The target was phosphoribosyl-ATP diphosphatase, a bacterial enzyme of histidine biosynthesis. The site comprised helical surfaces and adjoining loops, and the binder was a nanobody.

Target sequence: MSQIFKELEQMIAERQKQNEPRFYTCRLLTEGTLVERKVNEEAYELIEAAFKGQRGDILYEATDLIFHFLVLLRKYGISLEEIEKELRKRRKDHENR

Starting nanobody: QVQLQESGGGLVQAGGSLRLSCAASGYIRNIDTIGWYRQAPGKEREFVAAIDTDGNTYYADSVKGRFTISRDNAKNTVYLQMNSLKPEDTAVYYCAAELKIFDEIAYWGQGTQVTVSS

Predicted starting complex, target first:
Amino acid sequence: MSQIFKELEQMIAERQKQNEPRFYTCRLLTEGTLVERKVNEEAYELIEAAFKGQRGDILYEATDLIFHFLVLLRKYGISLEEIEKELRKRRKDHENR
Amino acid sequence: QVQLQESGGGLVQAGGSLRLSCAASGYIRNIDTIGWYRQAPGKEREFVAAIDTDGNTYYADSVKGRFTISRDNAKNTVYLQMNSLKPEDTAVYYCAAELKIFDEIAYWGQGTQVTVSS
């Protein structure tokens, strides 16, 4: 796991504790279905960038999607470490079949 | 990049009013909020007010009811209307733009002095 992703996850956790609505991350974590809608929106923008074939735009929109995805995981109490464990588990289950 | 240009500071008597402007130019796609911070001599810079892309407004408790933040999307300009000014509002006021990702202030204006005399 890249250190920058761990740092981002930690920042999101700190914002959750602060719960100050002027911060975007706090609004994503607490406002109704906001982060879910943003993940959907950013996924659509990434797909549009892919259709246009502009590498810089694809990178930009993929980065936005990853950020909102991490906030969504935090809202539901899921860590990147748990995602890693799930991926390893699925790989091992395939090998044992 | 983003440039922020402040204007509207000055000297005013207690109880008076000033309106600050912050014109934003450049690549503003990544910006969630534009707002105002202030710093009095020997003090830490403190949050005053902000407005987000949906038009929601946020205020420090010390200015609620006296200051109003607003936005003119056609001009990419944010205004801070400061009414009922007090000597304790004396500070350099900075426009600031905060990124959506990392919730970090990425751009600051140069600052404009507001001085409230008693």

Every structure and binding outcome here was computed, and nothing was measured. Residues are numbered sequentially along each chain, without an antibody numbering scheme. Each trial modified the parent sequence, meaning the best design up to that point.

## Trial 1: R29Q, E98I, D103E

In CDR1, R29 touched target Y60 and paired with target E61. In CDR3, E98 lay against target F23, while D103 formed a salt bridge with target R15 and hydrogen bonds with target T25. The variant was predicted to bind about as tightly as the parent sequence, which was retained. Q29 lost its salt bridge, I98 still met F23, and E103 preserved the bonds to R15 and T25, suggesting that a longer acid could fit.

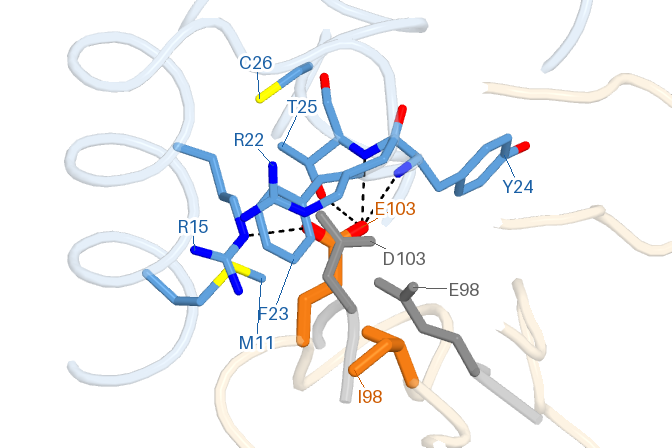
D103E and E98I, with old side chains gray, new ones orange, and target residues including R15, F23 and T25 blue. In every panel, a dashed line is a polar contact in that particular model; the text counts only contacts that most of the models share.

## Trial 2: D32K, F102V, D103M

Binder D32 paired with target R27, F102 touched target I4 and L8, and D103 held target R15 and T25. Applied to the parent sequence, these substitutions disfavored predicted binding and were dropped. No reliable pose emerged. Removing two acids that faced arginines was a plausible cause, though no substitution was isolated.

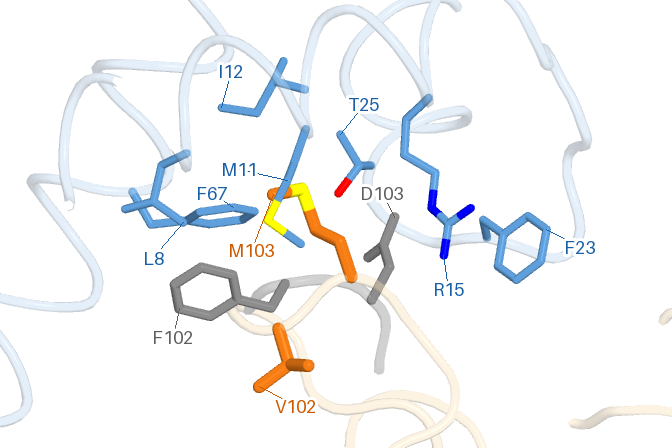
D103M and F102V near target L8, M11, R15 and T25.

## Trial 3: L99D

L99, in CDR3, had no stable contact with the target. The bottom line was unchanged predicted binding, and leucine stayed. Aspartate made no lasting contact either, which probably explained the tolerance, despite a few added contacts elsewhere.

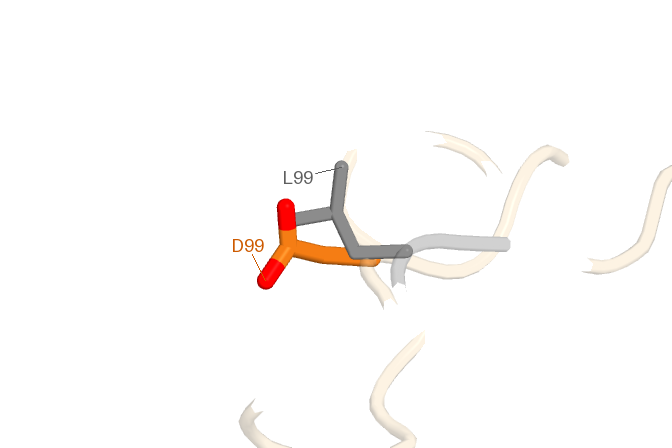
L99D, with no target residue close enough to draw.

## Trial 4: R29G, N30D, A106G

Binder R29 and N30 both touched target Y60, with R29 also pairing with target E61; A106 in CDR3 had no regular partner. This variant was predicted to bind more tightly and became the parent sequence. G29 only grazed Y60, D30 kept asparagine's hydrogen bond to it, and G106 remained unengaged. Binder Y27 gained a hydrogen bond to Y60, and F102 reached target E7. Glycine may have let the loops settle differently, but the credit belonged to the group.

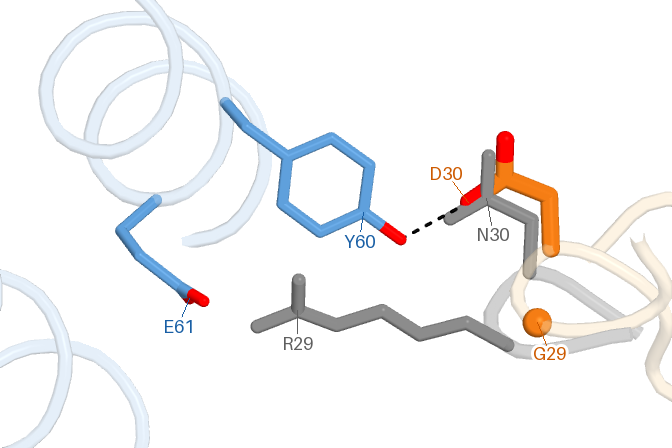
N30D and R29G beside target Y60 and E61.

## Trial 5: I28F

I28 sat in CDR1 without consistently touching the target. Phenylalanine there favored modelled binding and was carried forward. F28 likewise found no partner, and binder F102 lost a contact with target M11, so the contacts did not explain the gain.

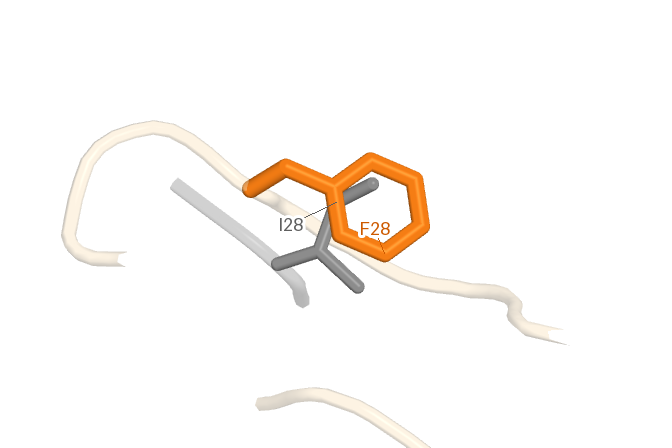
I28F, with no target residue within drawing range.

## Trial 6: Y27N

Binder Y27, in CDR1, now only brushed target Y60. Predicted binding was unaffected by Y27N, and tyrosine was kept. Asparagine made no stable contact, suggesting that the ring contributed little in this parent sequence.

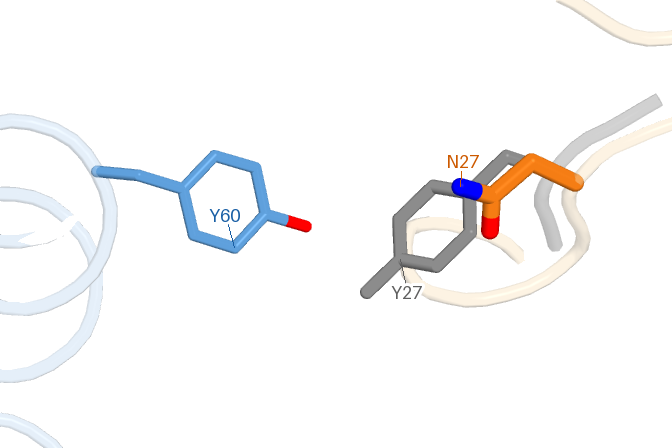
Y27N beside target Y60.

## Trial 7: D103H

Binder D103 lay against target M11 and F23 while bonding to target R15 and T25. The histidine variant was predicted to bind less tightly and was set aside. H103 kept the hydrogen bonds and touched target Y24, but lost the salt bridge, and binder D30 and F102 each lost some packing. A bulky ring in this polar niche may have strained the wider fit.

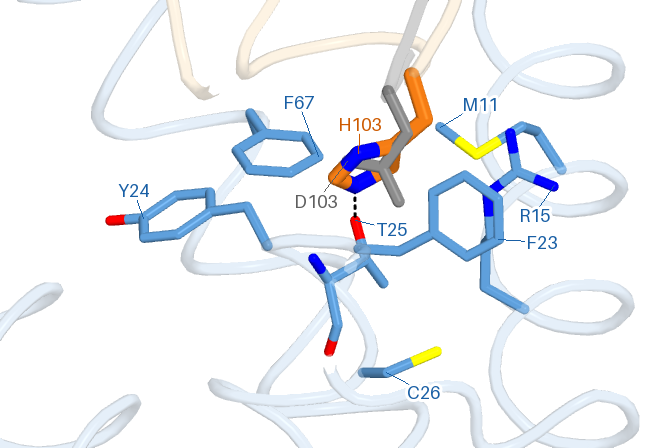
D103H among target M11, R15, F23, Y24 and T25.

## Trial 8: D30F, D52H, D103L

Binder D30 hydrogen-bonded to target Y60, D52 in CDR2 grazed target R27, and D103 engaged target R15 and T25. Together, the substitutions strongly disfavored predicted binding and were discarded. The binder could not be placed with confidence. Phenylalanine and leucine side chains cannot reproduce aspartate's hydrogen bonds, a possible explanation that left individual blame unresolved.

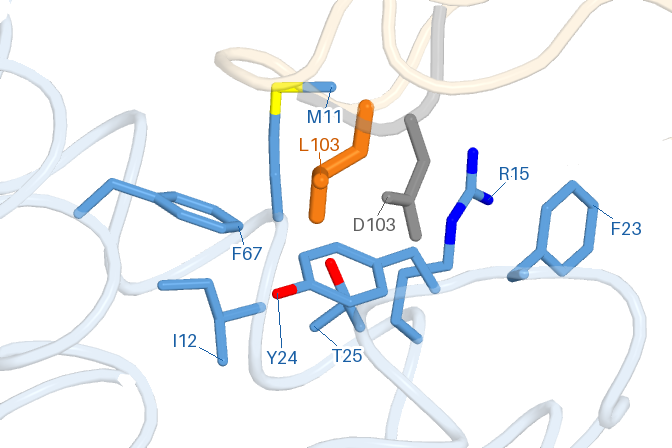
D103L near target M11, R15, F23 and T25.

## Trial 9: D103S

Serine replaced binder D103, the salt-bridge partner of target R15. The computed result was essentially unchanged binding, and aspartate stayed. S103 lost the salt bridge and some packing but kept the backbone hydrogen bond to R15 and the bonds to target T25. Compared with histidine, this suggested that hydrogen bonding without bulk mattered more than charge.

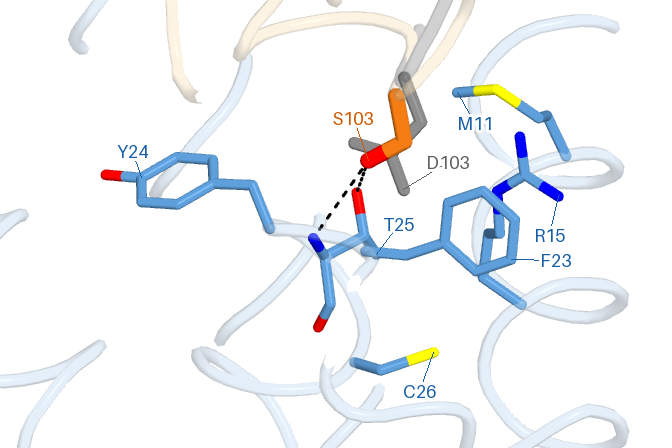
D103S near target R15, Y24 and T25.

## Trial 10: N56R, F102G, E104R

N56 in CDR2 and E104 in CDR3 lacked stable contacts, whereas F102 rested on target I4, E7 and L8. The variant was expected to bind more tightly and became the parent sequence. R56 formed a salt bridge with target E31, despite the nearby positive charge of target R27, and binder Y58 gained a hydrogen bond to R27. G102 only skimmed the target, and R104 found no partner. The new polar bonds may have outweighed the lost packing, although the substitutions were not separated.

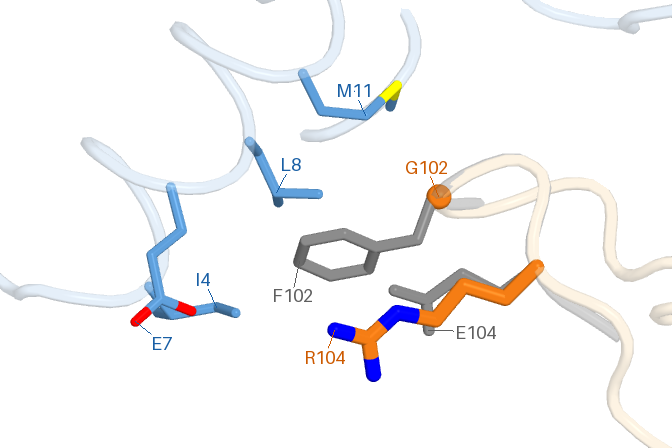
F102G and E104R with target I4, E7, L8 and M11.

## Trial 11: Y58R

Y58, in CDR2, lay against target P21 and R22 and hydrogen-bonded to target R27. Applied to the parent sequence, Y58R heavily disfavored predicted binding and was rejected. No dependable pose was obtained. Arginine probably sacrificed aromatic packing while bringing positive charge close to two target arginines.

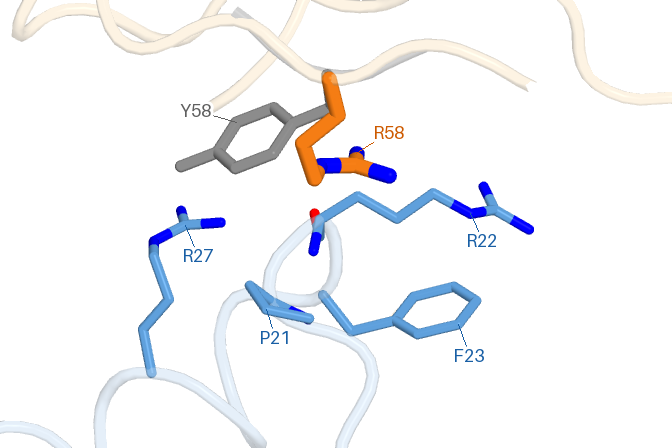
Y58R laid onto the earlier design's pose, near target P21, R22, F23 and R27.

## Trial 12: I101P

I101, in CDR3, made a hydrophobic contact with target F67. The bottom line was far poorer predicted binding, so isoleucine remained. P101 scarcely reached target D64 and F67, while binder Y27 and D52 lost their bonds to target Y60 and R27, respectively. Proline likely both weakened the packing and distorted the loop.

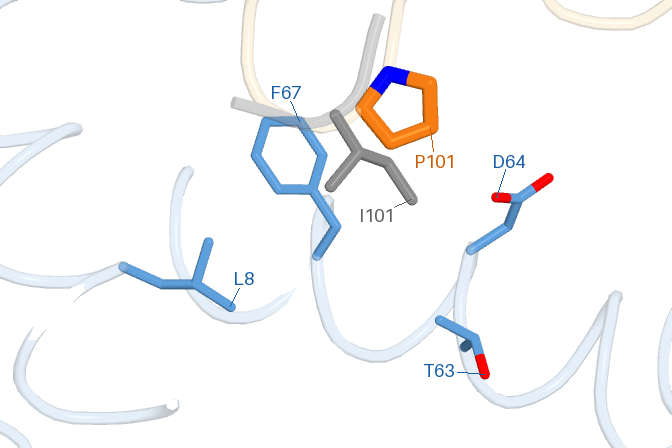
I101P near target L8, T63, D64 and F67.

## Trial 13: Y58Q, G102Y, D103W

Binder Y58 contacted target P21, R22 and R27; G102 grazed target L8, M11 and F67; and D103 held target R15 and T25. The variant was predicted to bind far less tightly and was dropped. Its pose was uncertain. Losing the ring at 58, crowding CDR3, or both could have been responsible.

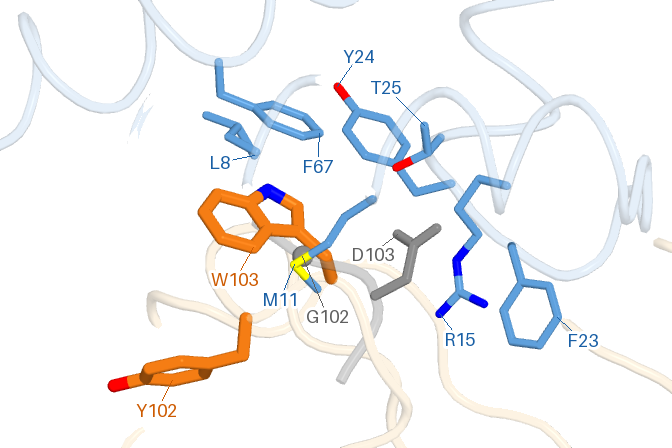
D103W and G102Y near target L8, M11, R15 and F67.

## Trial 14: D30N, R56Y, D103G

Binder D30 bonded to target Y60, R56 to target E31, and D103 to target R15 and T25. These substitutions sharply disfavored modelled binding and were not kept. N30 hardly touched Y60, Y56 had no partner, and G103 retained only the backbone bond to R15. Binder D52 and Y58 also lost bonds to target R27, so the damage was plausibly cumulative.

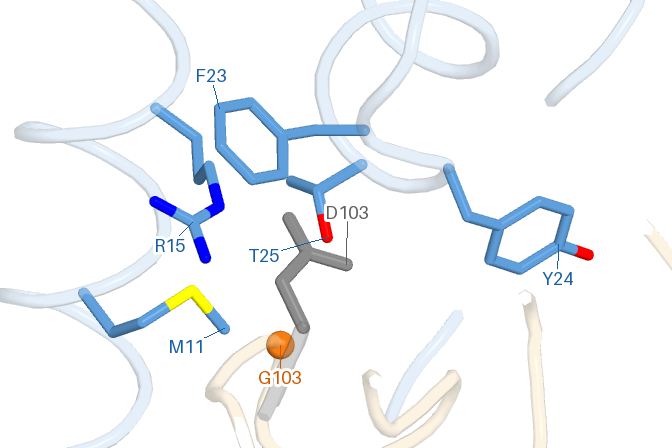
D103G near target R15, F23 and T25.

## Trial 15: I105P

I105, in CDR3, made no persistent target contact. The prediction for I105P was improved binding, and it entered the parent sequence. Proline had no partner either, but binder D103 gained a hydrogen bond to the backbone of target Y24. Binder E98 left target F23 and paired with target R22, which lost its bond to framework Y37. Proline may have stiffened the loop in a useful shape.

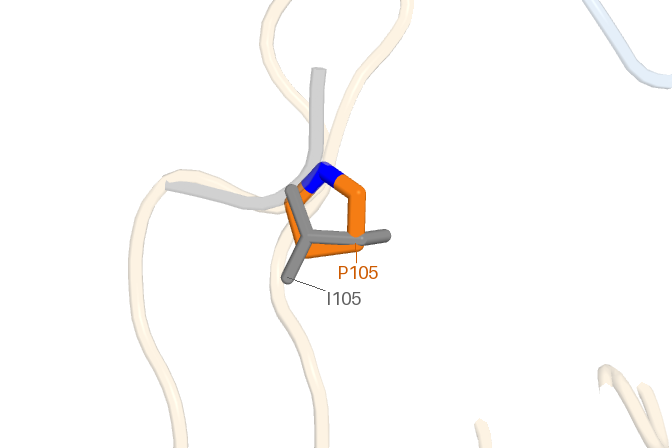
I105P, with no target residue near enough to show.

## Trial 16: D103P

Binder D103 now bonded to target R15, Y24 and T25. The proline variant was predicted to bind much less tightly and was discarded. P103 made no stable contact, probably because proline offers neither a backbone amide hydrogen nor a polar side chain.

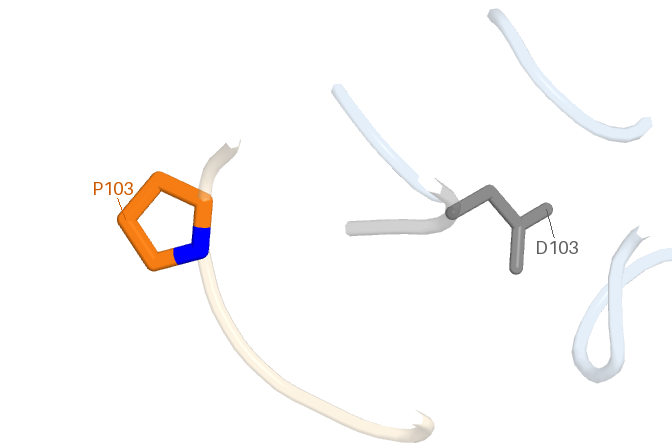
D103P, with the old binder laid onto the new pose and no target residue close enough to draw.

## What the predictions favored

The best design came from trial 15 and carried I28F, R29G, N30D, N56R, F102G, E104R, I105P and A106G. Its interface was confidently modelled, and its predicted binding was far better than the starting nanobody's.

Final sequence: QVQLQESGGGLVQAGGSLRLSCAASGYFGDIDTIGWYRQAPGKEREFVAAIDTDGRTYYADSVKGRFTISRDNAKNTVYLQMNSLKPEDTAVYYCAAELKIGDRPGYWGQGTQVTVSS

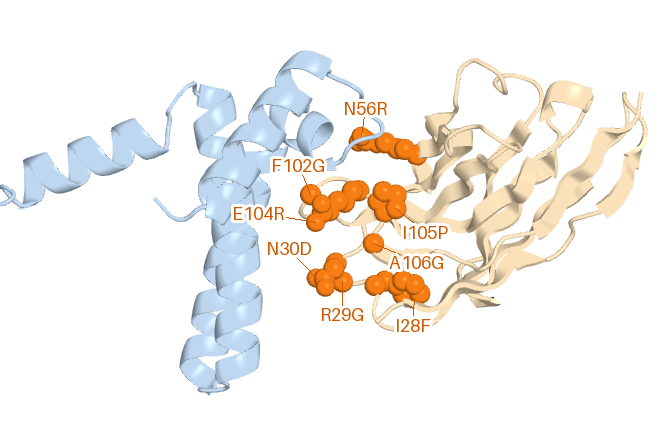
The final complex, with the target pale blue, the binder pale orange, and side chains differing from the start as orange spheres.

In CDR3, the predictions favored a slim hydrogen-bonding side chain at 103, facing target R15 and T25: aspartate, serine or, in one combination, glutamate. They also favored hydrophobic I101 against target F67, whereas the ring at binder position 102 was dispensable.

In CDR2, they favored aromatic Y58 against target P21 and R22. The preferred design also placed acidic D32 and D52 at target R27, basic R56 at target E31, and hydrogen-bonding D30 at target Y60, though none was tested alone. Binder F28 and P105 helped without stable target contacts.

The predictions argued against bulky side chains at 103, arginine at 58, and proline at the contacting positions 101 and 103.